# Editing a nanobody against a U-box domain-containing protein

Target, a eukaryotic U-box domain-containing protein: EVPDEYTCPITHELMTDPVLATDGHTYERTAIERWLQRRATSPKSGLALESTMLFPNHILRRIILEWKEMR

Starting nanobody (VHH): DVQLVESGGGLVQAGGSLRLSCAASGFTFSSRIMYWGRQAPGKGREWVSGIMPDGGETAYASSVKGRFTISRDNAKNTLYLQMNNLKPEDTALYYCVKLKGSPIPGSPVNIENYYWGQGTQVTVSS

Predicted complex (target, then binder):
């Protein structure tokens, strides 16, 4: 069963390229990039983002890969 | 009285390295996302890199990824940019940057919402 923390808040699917937005939440890169083309707001809270810069979440990506391999 | 003071710029040959520093004061440095920006001659300002408050996540413009490394020392209130394999295209005035206050809903991101330091000049000769 896929842990909630490994799923994207936008797509609700397992993330393959998790990126941290400036709201402190991690999203699938393609999903959050598409979201940000319209508005610089958090998909989770609706509040403005400090910037649209996206930060690769390397730790979570490794955790997800390890979880997949241990299945 | 936010102050952002950049240093470490200079003239280097292509392929060379420089390390930029930014001394920050007037705010709680360890609680803020910090950025490097740059402005090449005759061009607009562009974002170079960003780093989360604890230093755990970093982001880079595609033109510098793999060559530049952002870091921070929260005990010294200092932001760093290690620049390796420098190219003439990297010639620019480099700025330490932080958001002035809270994000402004609905507004596009623009330079007026940020404090920019005085800048340190990086010149890369071919």

The site comprises target strand residues L20 and A21, loop residues T22, A48–S51 and M53–N57, and helical H58 and I59. Nanobody numbering is sequential along the chain, without an antibody scheme. All structures and outcomes are computed, not measured. Each trial modifies the template, the best design so far.

## 1. I51S and I104T

Binder I51 in CDR2 grazes target F55, and I104 in CDR3 grazes target A48. With both replaced, the modelled interface improves, and the variant becomes the template. The smaller, polar S51 and T104 keep the same marginal contacts, which leaves the gain unexplained.

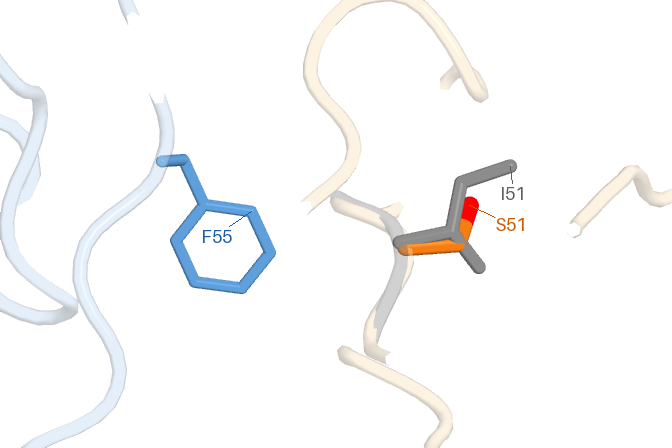
I51S near target F55, with the old side chain gray, the new one orange and target residues blue. Throughout, dashed lines are the polar contacts of just the one model drawn; the text counts only contacts that most of the models share.

## 2. I33F and L99V

Binder I33 in CDR1 rests against target T22 and E50, and L99 in CDR3 also meets E50. The pair of edits is predicted to be very harmful. F33 additionally reaches target F55 and V99 retains E50, but binder Y35 loses its packing against E50 and its hydrogen bond to target S51. The bulky ring may disturb this neighbor, although V99 could contribute.

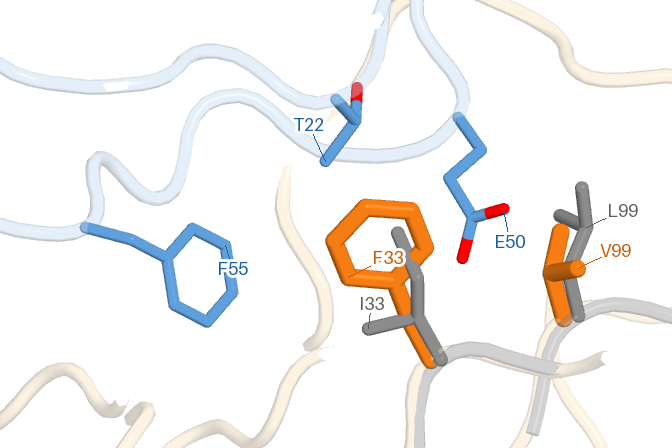
I33F and L99V with target T22, E50 and F55.

## 3. G56N, E57Y and P103L

In CDR2, binder G56 has no stable contact and E57 lies against target L20 and F55; in CDR3, P103 covers target A48, L49 and E50. The variant ranks higher, and all three edits are carried forward. Y57 adds target N57, L103 gives up L49, and N56 finds no steady partner. An aromatic ring plausibly suits the hydrophobic L20/F55 patch better than a carboxylate, though its effect is not isolated.

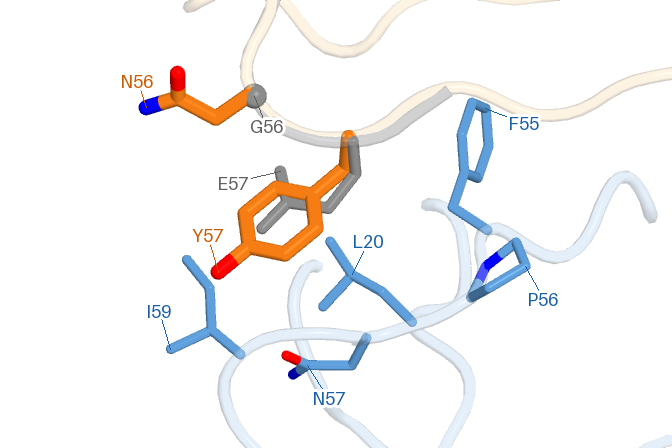
E57Y and G56N with target L20, F55, P56, N57 and I59.

## 4. L99F and L103I

Binder L99 contacts target E50, while L103 contacts A48 and E50. The calculation favors the edits, making this the new template. F99 stays on E50, and I103 keeps only A48. Elsewhere, binder Y57 gains target I59 and binder M52 leaves target L20, so the benefit may come from a subtle reseating of the nanobody.

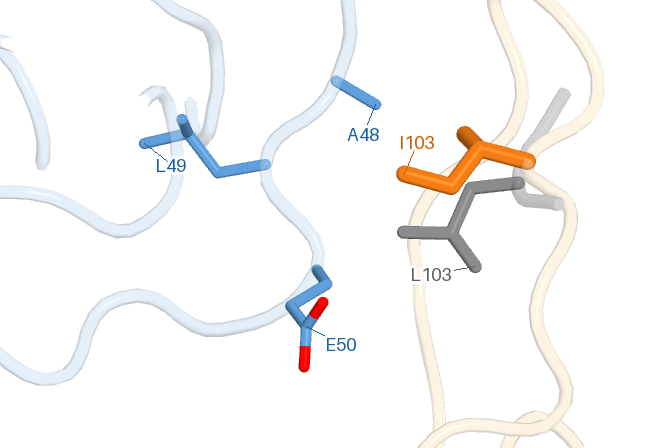
L103I beside target A48, L49 and E50.

## 5. R32P, I103Y and S107R

Binder R32 in CDR1 forms a salt bridge with target E50; I103 sits against target A48, which S107 in CDR3 only brushes. The variant ranks far lower and has no reliably predicted binding mode. Proline cannot form the salt bridge and restricts the backbone, a plausible cause, but the larger CDR3 side chains may also interfere.

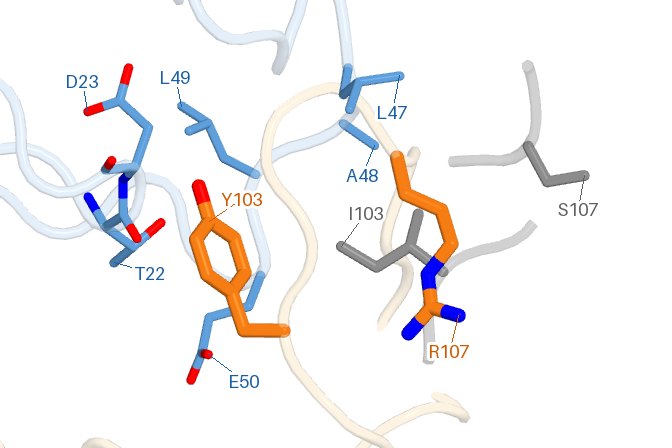
I103Y and S107R overlaid on the template's pose, near target T22, D23 and L47–E50.

## 6. S51G, N56G and Y57M

Binder S51 and N56 lightly touch target F55 and H58, respectively, while Y57 in this template spans target L20, F55, N57, H58 and I59. The modelled interface deteriorates. M57 retains only L20 and N57, G56 has no steady contact, and binder V109 leaves target E50. Methionine probably covers the patch less well than a broad ring, and the glycines may loosen CDR2.

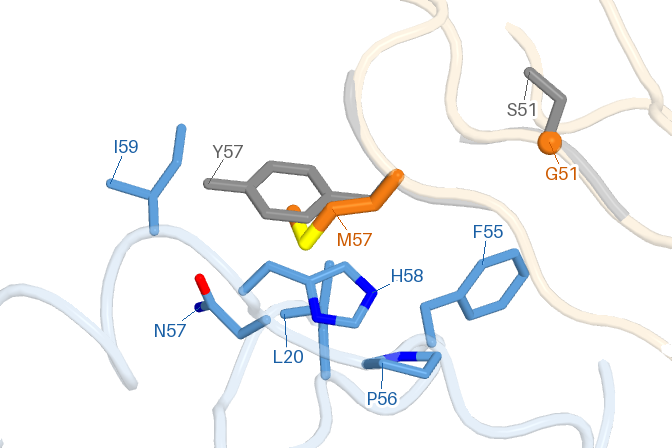
Y57M and S51G with target L20 and F55–I59.

## 7. G50K, Y57V and F99S

Binder G50 in CDR2 just reaches target M53 and F55, Y57 covers the patch around F55, and F99 meets target E50. The calculation strongly disfavors the combination and cannot place the nanobody with confidence. Lysine may crowd the hydrophobic surface facing G50, and valine lacks tyrosine's reach; the individual contributions are unresolved.

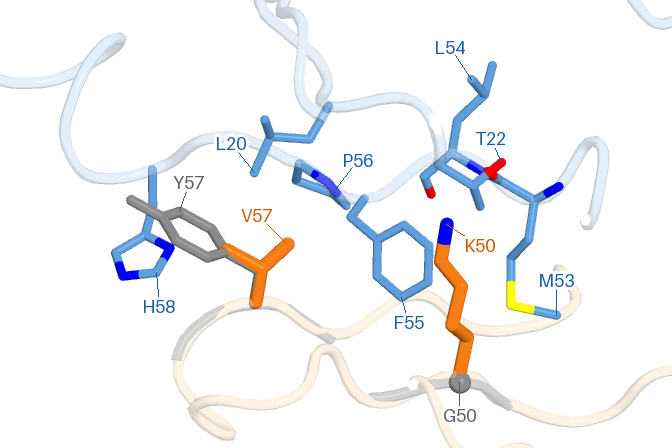
Y57V and G50K overlaid on the template's pose, near target L20, T22, M53–P56 and H58.

## 8. I33S and S51V

Binder I33 contacts target T22 and E50, and binder S51 skims target F55. These edits are predicted to be very harmful. S33 loses T22 and scarcely reaches E50, while V51 remains peripheral. Binder Y35 loses target M53, and binder K65 approaches the like-charged target R29. Together with trial 2, this suggests that position 33 needs a medium-sized hydrophobic side chain.

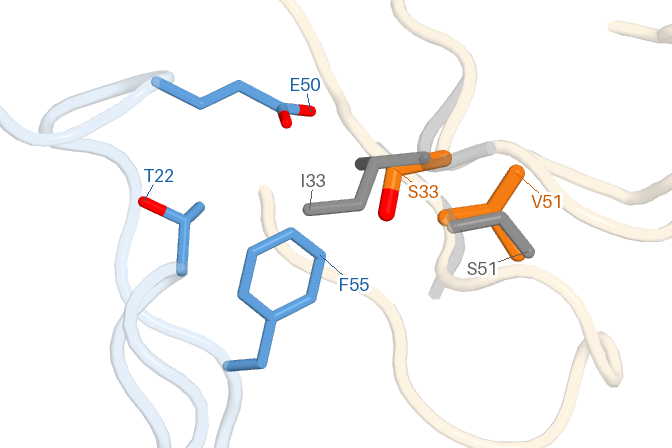
I33S and S51V with target T22, E50 and F55.

## 9. F99S and I103L

Binder F99 lies against target E50, and I103 against target A48. The ranking is essentially unchanged, and the template stays. S99 still contacts E50, L103 touches both A48 and E50, and binder Y35 regains its hydrogen bond to target S51. A ring at 99 thus appears dispensable here, which points toward the CDR2 edits in trial 7.

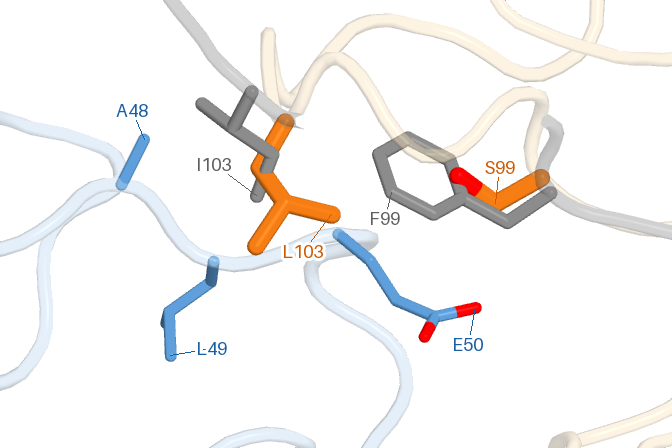
I103L and F99S with target A48, L49 and E50.

## 10. M52T and I103M

Binder M52 in CDR2 contacts target F55, and I103 contacts target A48. The edits are predicted to be harmless but offer no advantage, so neither is kept. T52 preserves the F55 contact, and flexible M103 extends to target L49 and E50. Binder Y35 gains a hydrogen bond to target S51, while V109 loses E50; these shifts may offset one another.

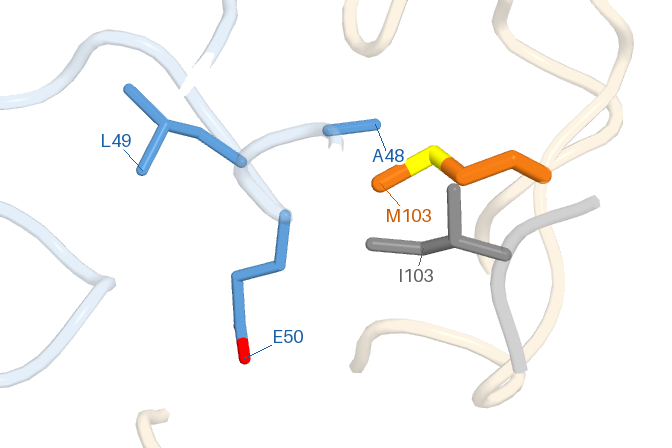
I103M beside target A48, L49 and E50.

## 11. R32E, Y35M and Y57S

Binder R32 pairs with target E50, Y35 in CDR1 hydrogen-bonds to E50 and rests on target S51 and M53, and Y57 covers the F55 patch. The variant ranks far lower, with no dependable placement on the target. E32 would bring negative charge toward E50, M35 lacks the hydroxyl, and S57 offers little packing surface. Any of these could account for the decline.

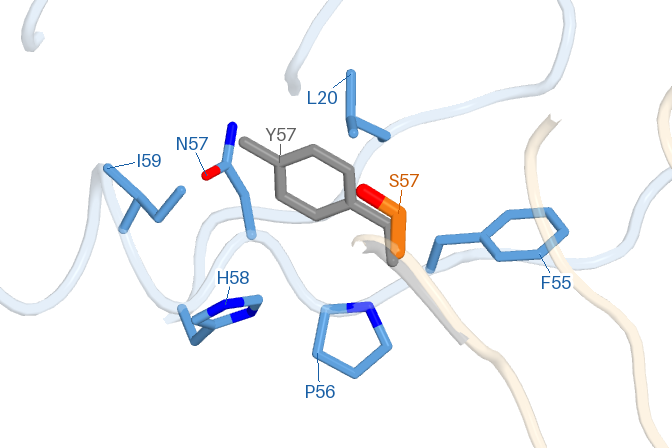
Y57S overlaid on the template's pose, near target L20 and F55–I59.

## 12. Y35G, F99L and I103L

Binder Y35 engages target E50, S51 and M53, while F99 touches E50 and I103 touches A48. The calculation strongly disfavors the variant and settles on no convincing arrangement. Because L99 and L103 coexisted in the template from trial 3, Y35G is the likeliest cause: glycine removes both the hydrogen bond and the ring's packing.

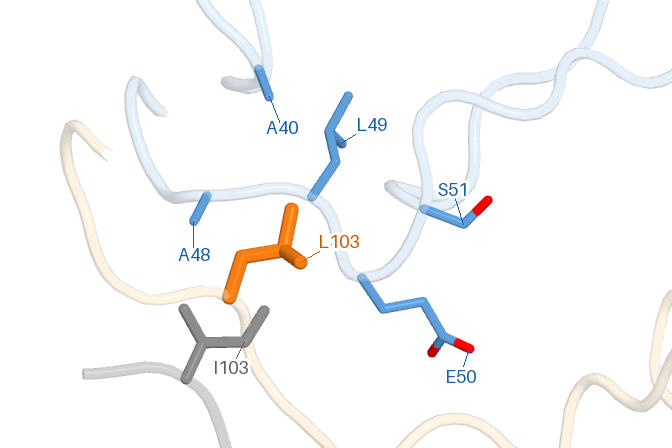
I103L overlaid on the template's pose, near target A40 and A48–S51.

## 13. Y57T and T58M

Binder Y57 stretches from target L20 to I59, and its CDR2 neighbor T58 grazes target F55 and P56. The modelled interface deteriorates sharply. T57 holds only F55, and M58 remains as marginal as before. Binder Y35 and M52 pick up contacts, but these apparently cannot make up for the ring's lost coverage.

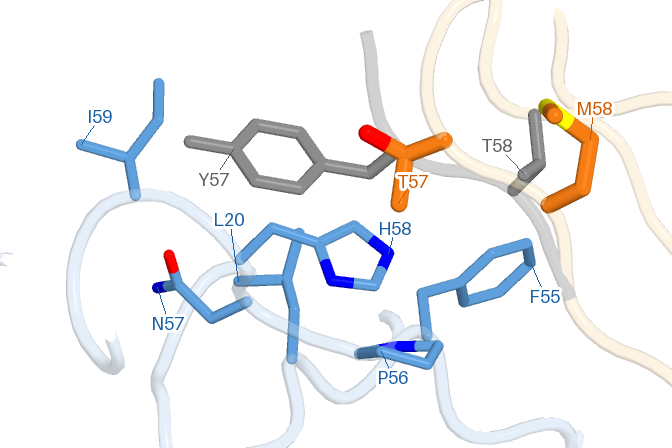
Y57T and T58M with target L20 and F55–I59.

## 14. G50R and F99A

Binder G50 makes glancing contact with target M53 and F55, and F99 meets target E50. The edits are predicted to be very harmful, leaving no trustworthy model of the complex. Since a small residue at 99 is tolerated in trial 9, suspicion falls on arginine. Like lysine, it would force a long, charged side chain against a hydrophobic surface.

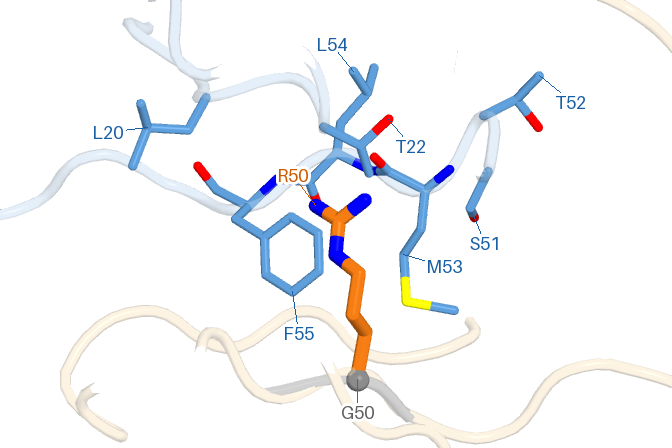
G50R overlaid on the template's pose, near target L20, T22 and S51–F55.

## 15. R32Y and N56R

Binder R32 makes the salt bridge to target E50, and N56 brushes target H58. This variant ranks far lower. Y32 has no stable contact, R56 only grazes target I59, and the nanobody shifts, with binder Y57 leaving target F55. Losing the charge pair may release an anchor, although R56 could also drive the movement.

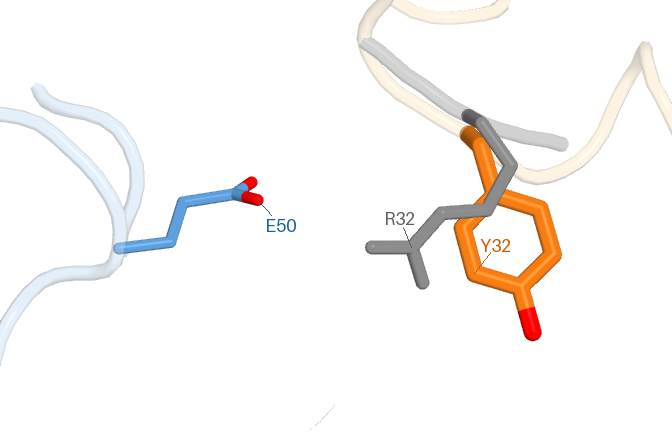
R32Y beside target E50.

## 16. G50S, Y57E and F99I

Binder G50 lies near target M53 and F55, Y57 covers the adjoining patch, and F99 contacts target E50. The calculation strongly disfavors these edits, and the nanobody adopts a different orientation. Binder S50 hydrogen-bonds to target H58, E57 forms a salt bridge with target R62, and I99 moves onto target F55. These interactions apparently do not compensate for the original fit. The starting design accommodates E57, so that edit alone is unlikely to explain the move.

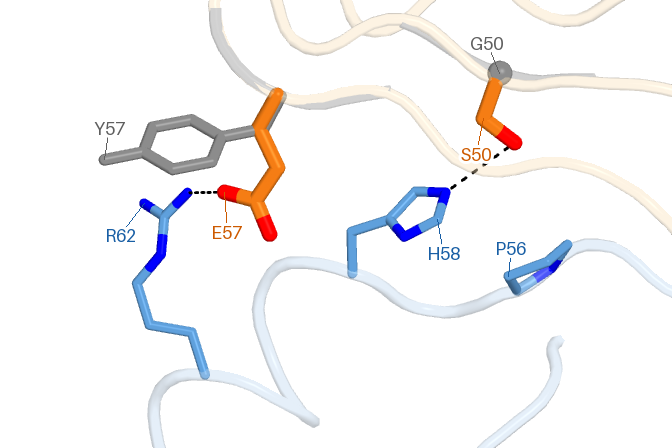
Y57E and G50S near target P56, H58 and R62, with the template overlaid on the new pose.

## What the predictions favor

The best design comes from trial 4 and carries I51S, G56N, E57Y, L99F, P103I and I104T. It ranks far higher than the start, and its interface is predicted with confidence.

Final sequence: DVQLVESGGGLVQAGGSLRLSCAASGFTFSSRIMYWGRQAPGKGREWVSGSMPDGNYTAYASSVKGRFTISRDNAKNTLYLQMNNLKPEDTALYYCVKFKGSITPGSPVNIENYYWGQGTQVTVSS

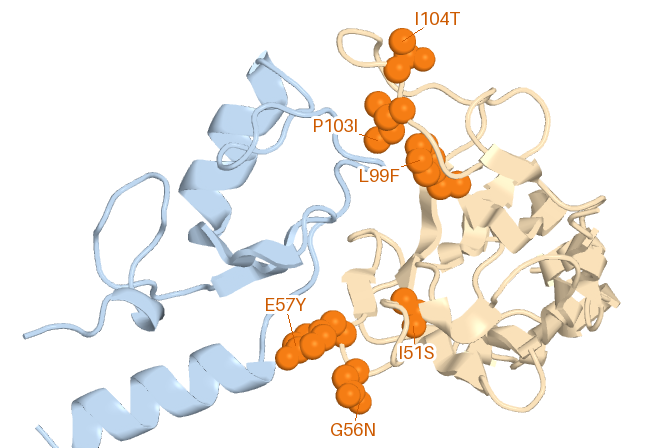
The final complex, with the target pale blue, the binder pale orange and side chains that differ from the start as orange spheres.

Around target E50, the predictions favor a positive charge at binder position 32, a medium-sized hydrophobic residue at 33, and tyrosine at 35 for both hydrogen bonding and packing. Binder V109 also contacts E50, and Y114 hydrogen-bonds to its backbone.

The hydrophobic surface of target L20, M53, F55 and I59 appears to want a broad aromatic side chain at binder position 57, supported by W47, M52 and A59, with glycine at 50. Other binder positions are more permissive: 99 accepts phenylalanine or serine, 103 accepts isoleucine, leucine or methionine against target A48, and 52 accepts threonine.

The calculations argue against removing the charge at 32, markedly enlarging or shrinking 33, replacing the tyrosines at 35 and 57, or putting long, charged residues at 50. Every trial combines edits, so these position-specific preferences remain inferences.